Client: The target is a DUF4829 domain-containing protein from Clostridiaceae, possibly just one domain of it: MFTGCTLTGLWYDGEISRKQADEWAEQYEAKEALVLLSNFDVDASGGDGSLNPNSTYTDWNWILVRNSDSEAWTLKTWGY

The starting nanobody, numbered sequentially, is: EVQLVESGGGLVQAGGSLRLSCVASGINVRTAIMAWYRQPPGNERDWVATIFGGYTVYADSVKGRFTVSRDNAKNTLYLQMNSLEPEDTATYYCWDTVRDIWGQGTLVTVSS

Predicted complex (target, then binder):
Amino acid sequence: MFTGCTLTGLWYDGEISRKQADEWAEQYEAKEALVLLSNFDVDASGGDGSLNPNSTYTDWNWILVRNSDSEAWTLKTWGY
Amino acid sequence: EVQLVESGGGLVQAGGSLRLSCVASGINVRTAIMAWYRQPPGNERDWVATIFGGYTVYADSVKGRFTVSRDNAKNTLYLQMNSLEPEDTATYYCWDTVRDIWGQGTLVTVSS
Repeated sequence: MFTGCTLTGLWYDGEISRKQADEWAEQYEAKEALVLLSNFDVDASGGDGSLNPNSTYTDWNWILVRNSDSEAWTLKTWGY
Repeated sequence: EVQLVESGGGLVQAGGSLRLSCVASGINVRTAIMAWYRQPPGNERDWVATIFGGYTVYADSVKGRFTVSRDNAKNTLYLQMNSLEPEDTATYYCWDTVRDIWGQGTLVTVSS
């Protein structure tokens, strides 16, 4: 998907993340979830064809889960 | 108390290599979401890379030249910088993304 994309930022916003976390954790049957945000630019290829060519995506979500605070985060999905 | 301390910066010739370290205390580097940022002189702070779980993502300007790694036993994050260019001159910072804690930064100067 992200071939031909230039990621320009990846960050955490606690207010946005906490609003969604319980629903994501329930969906993936995980103890805890976290949302990261990103911005990226897309070249003429449109990624693998699934993104708008020559466009910028902002606040694209990355959904991470884990089953304890001693575990590393696992990426489950991304998008809007 | 959470603290991040960067080191390893210095003066290096274009085409050279340098490895930066970020020693963490009060957090576990293995389970944290950590990032490298850099601030070129007179410019805004730019994202370099983020590591979370087994995933590392890089800004396009450094992809293929820079590598992030961790030493969990030393609780240390590394940034290996190869094929350095004058445009890489900046103060480099490590960041605990979720806790919003920054290190003091380490200056890298790349001369032509």

Consultant: All structures and binding outcomes here are computed predictions, not measurements.

Client: Is the R30T/G54L candidate predicted to improve on the starting design?

Consultant: Yes, an improvement, and it becomes the working design. In CDR1, R30 hydrogen-bonds to the target's S70 backbone, whereas T30 only grazes target A72. Position 54 in CDR2 makes no lasting contact either way, and binder F52 loses target L10. These contacts don't explain the gain.

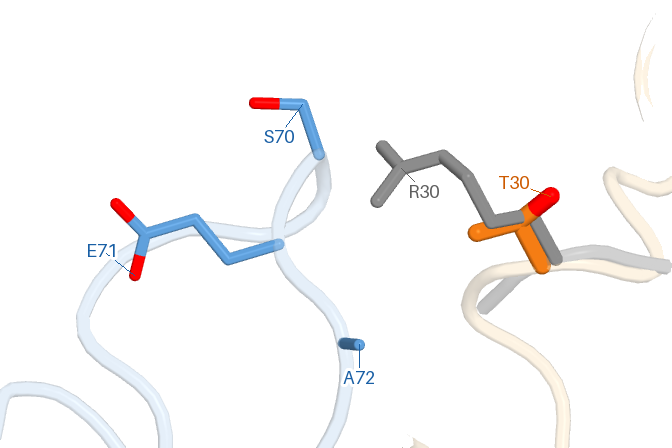
R30T near target S70, E71 and A72, with the old side chain gray, the new one orange and target residues blue. Only one of the repeated predictions is pictured each time, with dashes for its possible hydrogen bonds; some don't hold up in repeat predictions, and the text doesn't count them.

Client: Would swapping the working design for F52T/Y55M/T97V improve predicted binding?

Consultant: No, a large setback, with no reliable placement on the target. In CDR2, F52 lies against target L36, W62 and L64, and Y55 against T74 and L75; in CDR3, T97 meets target Y12. Removing both aromatic rings plausibly strips cover from a largely hydrophobic surface.

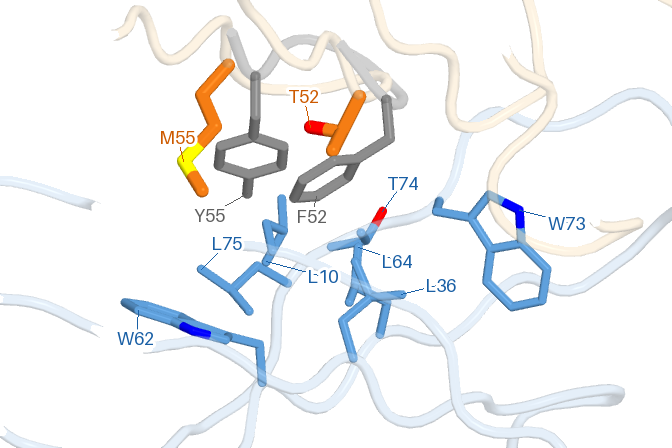
F52T and Y55M beside target L36, W62, L64, T74 and L75.

Client: Tag the prediction for I33V/F52L: better, worse or tie.

Consultant: Much worse, and the binding position is uncertain. Binder I33, in CDR1, rests against target L34, L36 and W73, sharing L36 with F52. Both replacements are hydrophobic but smaller, suggesting that this patch needs filling as well as greasy side chains.

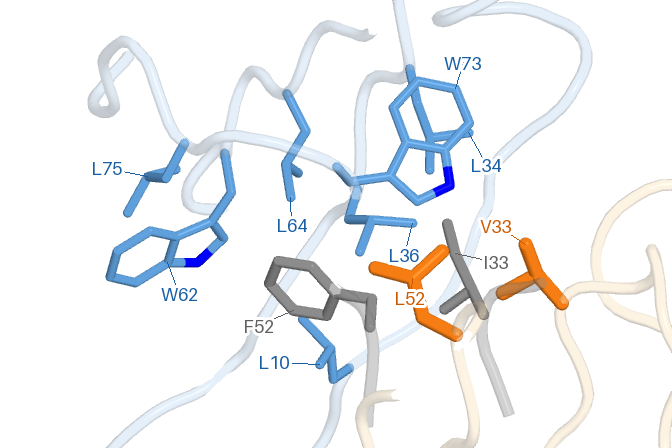
F52L and I33V among target L34, L36, W62, L64 and W73.

Client: Is T30I/T31N/T50F expected to beat the working design?

Consultant: No, a big step backward, without a dependable complex. Binder T30 hardly engages the target, but T31 nestles against target S70 and E71 while its backbone hydrogen-bonds to R66 and W73. In CDR2, T50 touches target L10. Asparagine might disturb the loop's fit, or phenylalanine might crowd L10.

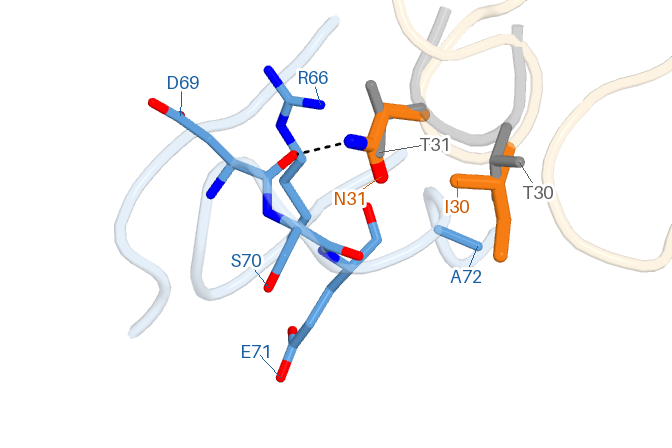
T31N and T30I near target R66, S70, E71 and A72.

Client: Would switching to T30R/V57Y/T97I help predicted binding?

Consultant: Yes, an improvement, so we carry all three forward. R30 regains its hydrogen bond to the target's S70 backbone. In CDR2, Y57 keeps valine's contacts with target L7 and W62 but gives up L10. I97 reaches target W11 as well as Y12, and binder Y55 gains a hydrogen bond to the L75 backbone. Tyrosine's broad ring may suit the leucine and tryptophan surface, though the credit can't be divided.

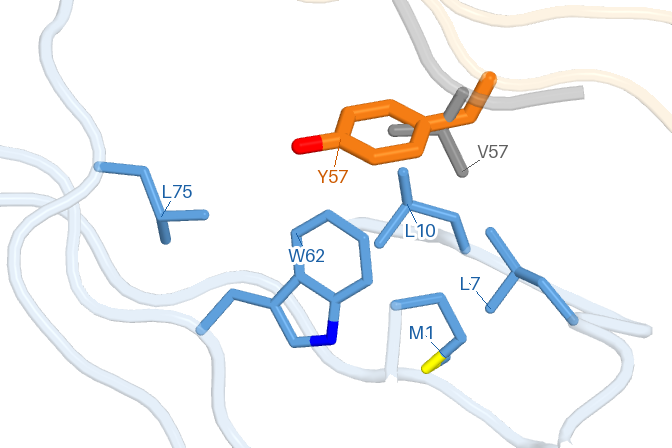
V57Y beside target L7, L10 and W62.

Client: Better, worse or tie for Y55R/Y57Q in the predictions?

Consultant: Far worse, with no trustworthy docked arrangement. The binder's tyrosines cover target T74, L75, L7 and W62, and Y55 supplies that backbone hydrogen bond. Flexible, polar arginine and glutamine are probably poor substitutes for rings on this mostly nonpolar surface.

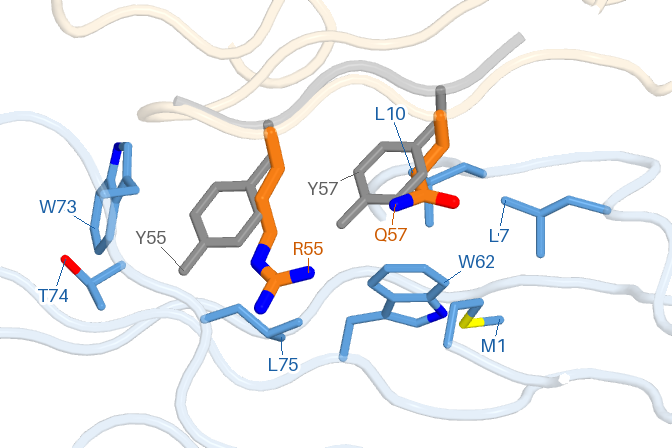
Y57Q and Y55R near target L7, W62, T74 and L75.

Client: Is T31L/I33Y/F52L a predicted improvement?

Consultant: No, a major step backward, and its placement is unresolved. The mutations enlarge binder T31 beside target S70 and E71, enlarge I33 against L34, L36 and W73, and shrink F52 against W62 and L64. Redistributing bulk this way may spoil a close fit.

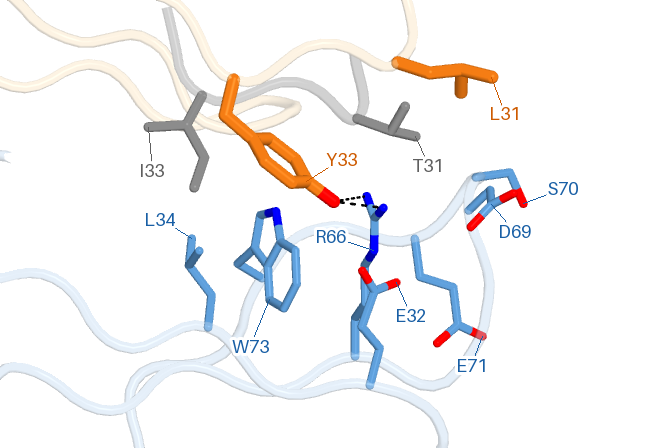
I33Y and T31L beside target L34, S70, E71 and W73.

Client: Would adopting I33G/V98I strengthen modelled binding?

Consultant: No, a severe setback, leaving no credible binding position. Glycine removes the side chain that meets target L34, L36 and W73, which seems the likelier cause. But V98, in CDR3, touches target Y12 and L34, so its extra carbon could matter too.

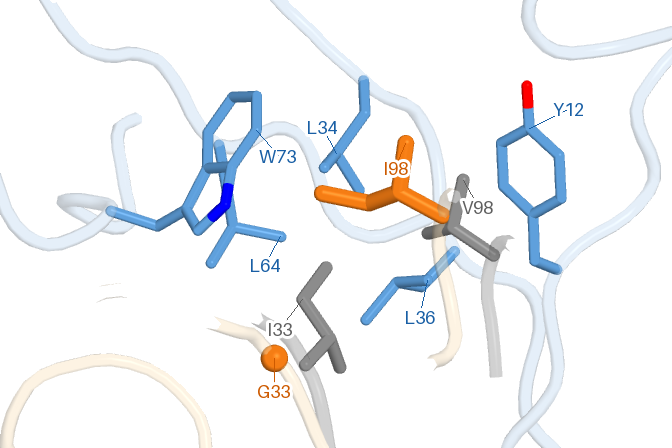
V98I and I33G near target Y12, L34, L36 and W73.

Client: How would you tag the prediction for N28T/A32S/M34I?

Consultant: Better, and it becomes the working design. None of these CDR1 positions touches the target consistently, before or after, so contacts offer no explanation. The mutations might support the loop that presents binder T31 and I33, but that is conjecture.

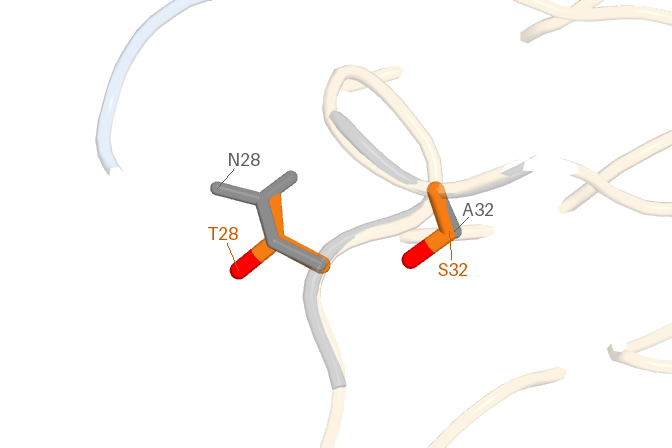
N28T and A32S, with no target residue close enough to draw.

Client: Is L54D/T56I/I97T predicted to improve on that?

Consultant: Yes, an improvement, and we keep all three. Binder positions 54 and 56 have no persistent target contact before or after. T97 gives up isoleucine's contact with target W11 but stays against Y12 and hydrogen-bonds to its backbone. Binder W95 now meets W11, and framework W47 gains target G9. Threonine may suit this spot by combining a hydroxyl with a small nonpolar surface, though its effect isn't isolated.

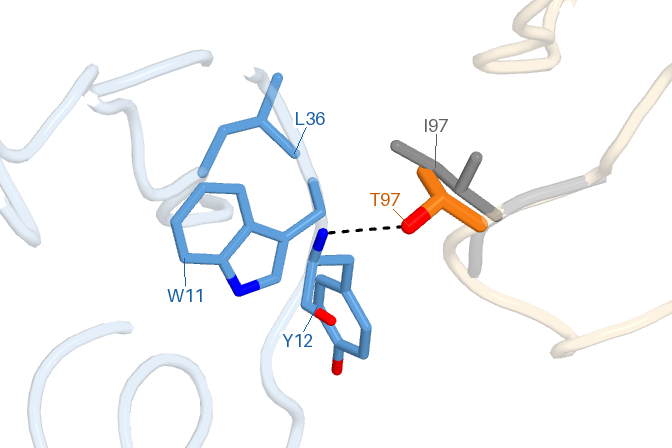
I97T beside target W11 and Y12.

Client: Would moving to F52Y/Y57V/T97F improve the prediction?

Consultant: No, a large setback, with no well-defined complex. The candidate adds a hydroxyl to the ring facing target L36, W62 and L64, removes the ring against L7 and W62, and replaces the threonine bonded to Y12's backbone. Any of these could contribute.

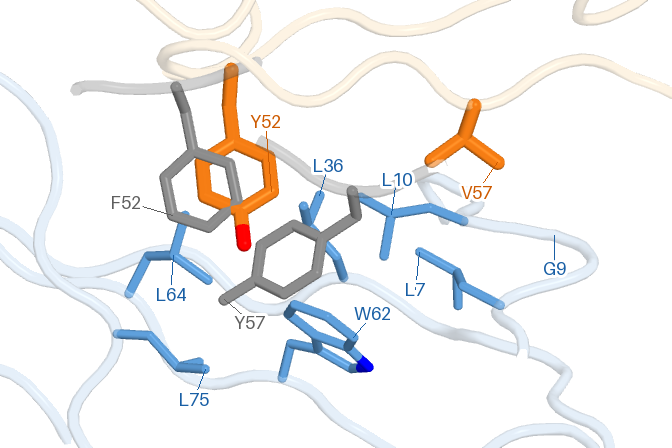
F52Y and Y57V near target L7, L36, W62 and L64.

Client: Tag S32A/I33V/Y57V as predicted better, worse or tie.

Consultant: Much worse. Binder position 32 stays out of contact. V33 retains target L36 but loses L34 and W73, V57 trades target L7 for L10 while keeping W62, and binder Y55 loses its bond to L75. Binder T50 and D60 gain hydrogen bonds to target L10's backbone and T6, and binder T97 reaches W11. Those additions apparently can't offset the reduced hydrophobic cover or the reversal at 32.

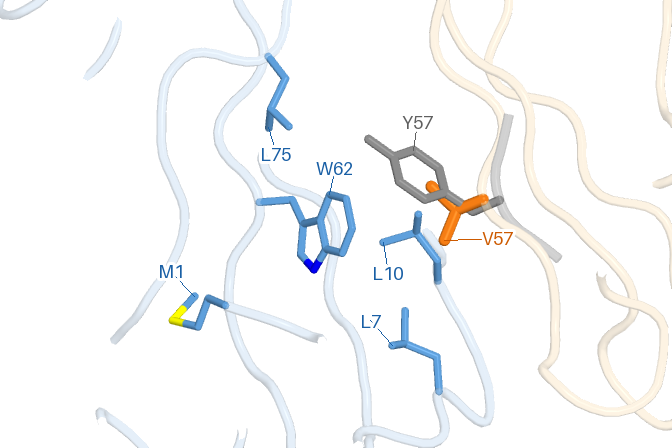
Y57V beside target L7, L10 and W62.

Client: Is R30N/T31H/Y57V expected to outdo the working design?

Consultant: No, it falls far behind and can't be placed with confidence. Asparagine may be too short for R30's bond to target S70, histidine brings bulk beside target S70 and E71, and valine offers L7 and W62 less surface. The design has already tolerated losing R30, so I suspect the other two more.

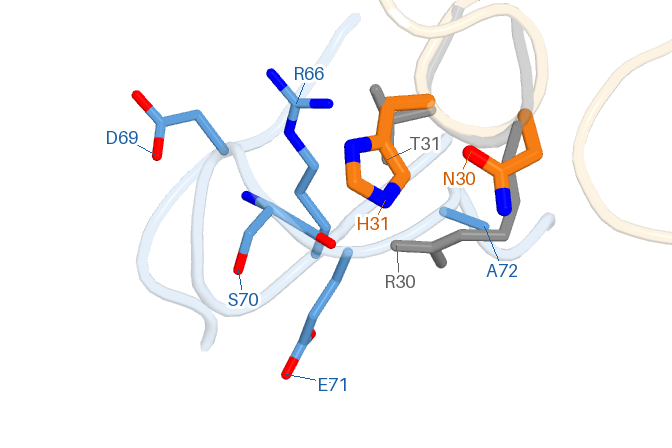
T31H and R30N near target R66, S70 and E71, with the candidate overlaid on the working design's pose.

Client: Would T31D/Y57S give stronger predicted binding?

Consultant: No, a heavy setback, and its position is again unclear. Aspartate puts a negative charge near target E71, though R66 is nearby too. Since neutral replacements at binder position 31 also appear in much poorer candidates, shape may matter more than charge. Serine meanwhile leaves little to cover target L7 and W62.

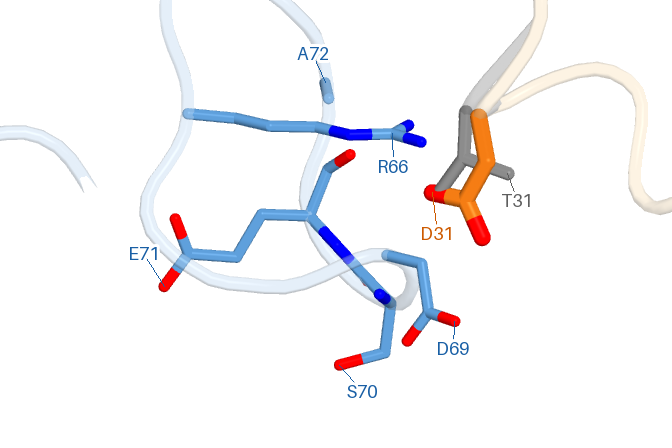
T31D near target R66, S70 and E71, with the candidate overlaid on the working design's pose.

Client: What is the predicted tag for G53F/Y58H/T97S?

Consultant: Far worse, without a convincing bound arrangement. In CDR2, G53 skims target A72 and W73, perhaps leaving no room for a ring, while Y58 just brushes target L7. Serine keeps T97's hydroxyl but drops a methyl that may help against target Y12.

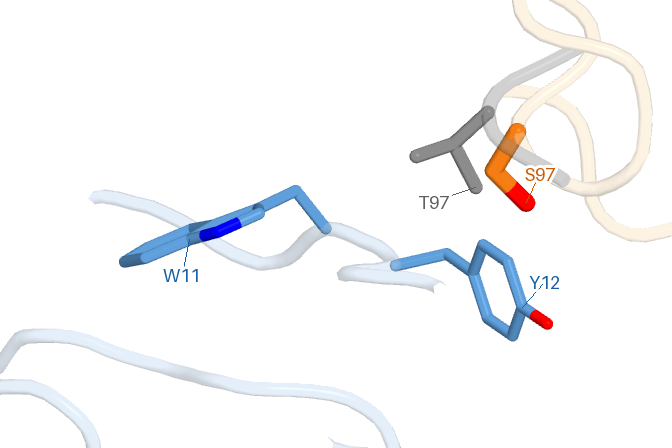
T97S beside target W11 and Y12, with the candidate overlaid on the working design's pose.

Client: Is T50I/F52Y/T97I predicted to be an improvement?

Consultant: No, a large step backward. I50 still meets target L10, but Y52 leaves target L36 and W62 for W73 and L75, keeping L64. I97 touches target L10, W11 and Y12 but forfeits the backbone hydrogen bond. Binder T31 and Y55 lose their bonds to W73 and L75, and binder W47 loses T8. Isoleucine at 97 was acceptable earlier, so I suspect the added hydroxyl at 52 or the bulk at 50 shifts the fit.

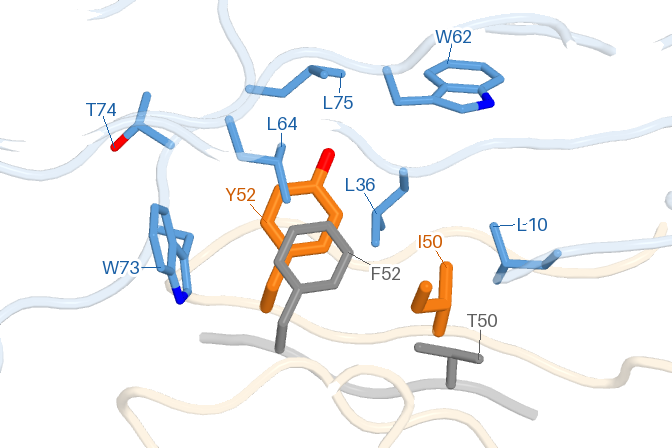
F52Y and T50I among target L10, L36, W62, L64, W73 and L75.

Client: Which design comes out best overall?

Consultant: The working design reached with L54D/T56I/I97T. Its net mutations are N28T/A32S/M34I/G54D/T56I/V57Y, and it is predicted to bind far better than the start, with a confidently modelled interface: EVQLVESGGGLVQAGGSLRLSCVASGITVRTSIIAWYRQPPGNERDWVATIFGDYIYYADSVKGRFTVSRDNAKNTLYLQMNSLEPEDTATYYCWDTVRDIWGQGTLVTVSS

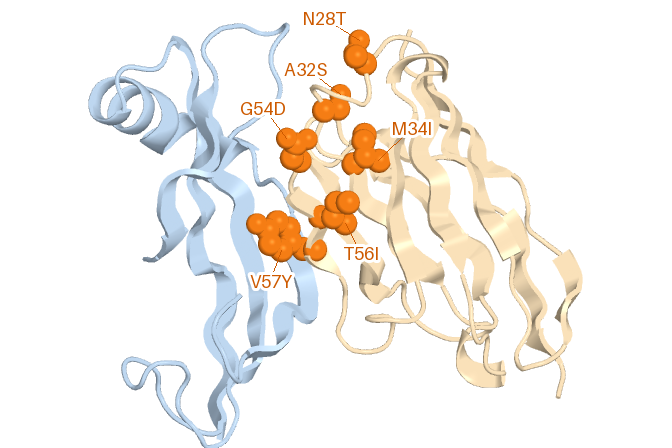
The whole final complex, with the target pale blue, the binder pale orange and side chains differing from the start as orange spheres.

Client: What does this target want from a binder?

Consultant: The predictions favor closely fitted hydrophobic cover on its strands: binder I33 against target L34, L36 and W73, F52 against L36, W62 and L64, Y55 against T74 and L75, and Y57 against L7 and W62. Binder W47 adds cover at target L7 to G9, W95 at W11 and V98 at Y12, with small T50 at L10.

Around this, they favor hydrogen bonds involving backbone: binder R30 to target S70, T31 to R66 and W73, Y55 to L75, and T97 to Y12. Positions 30 and 97 tolerate some variation, and positions away from the target are worth exploring, since five of the six net mutations lie there.

They disfavor replacing binder T31, I33 or F52, even conservatively, removing the rings at 55 and 57, and adding bulk at 50 or 53. Every candidate combines mutations, so each single-position preference remains an inference.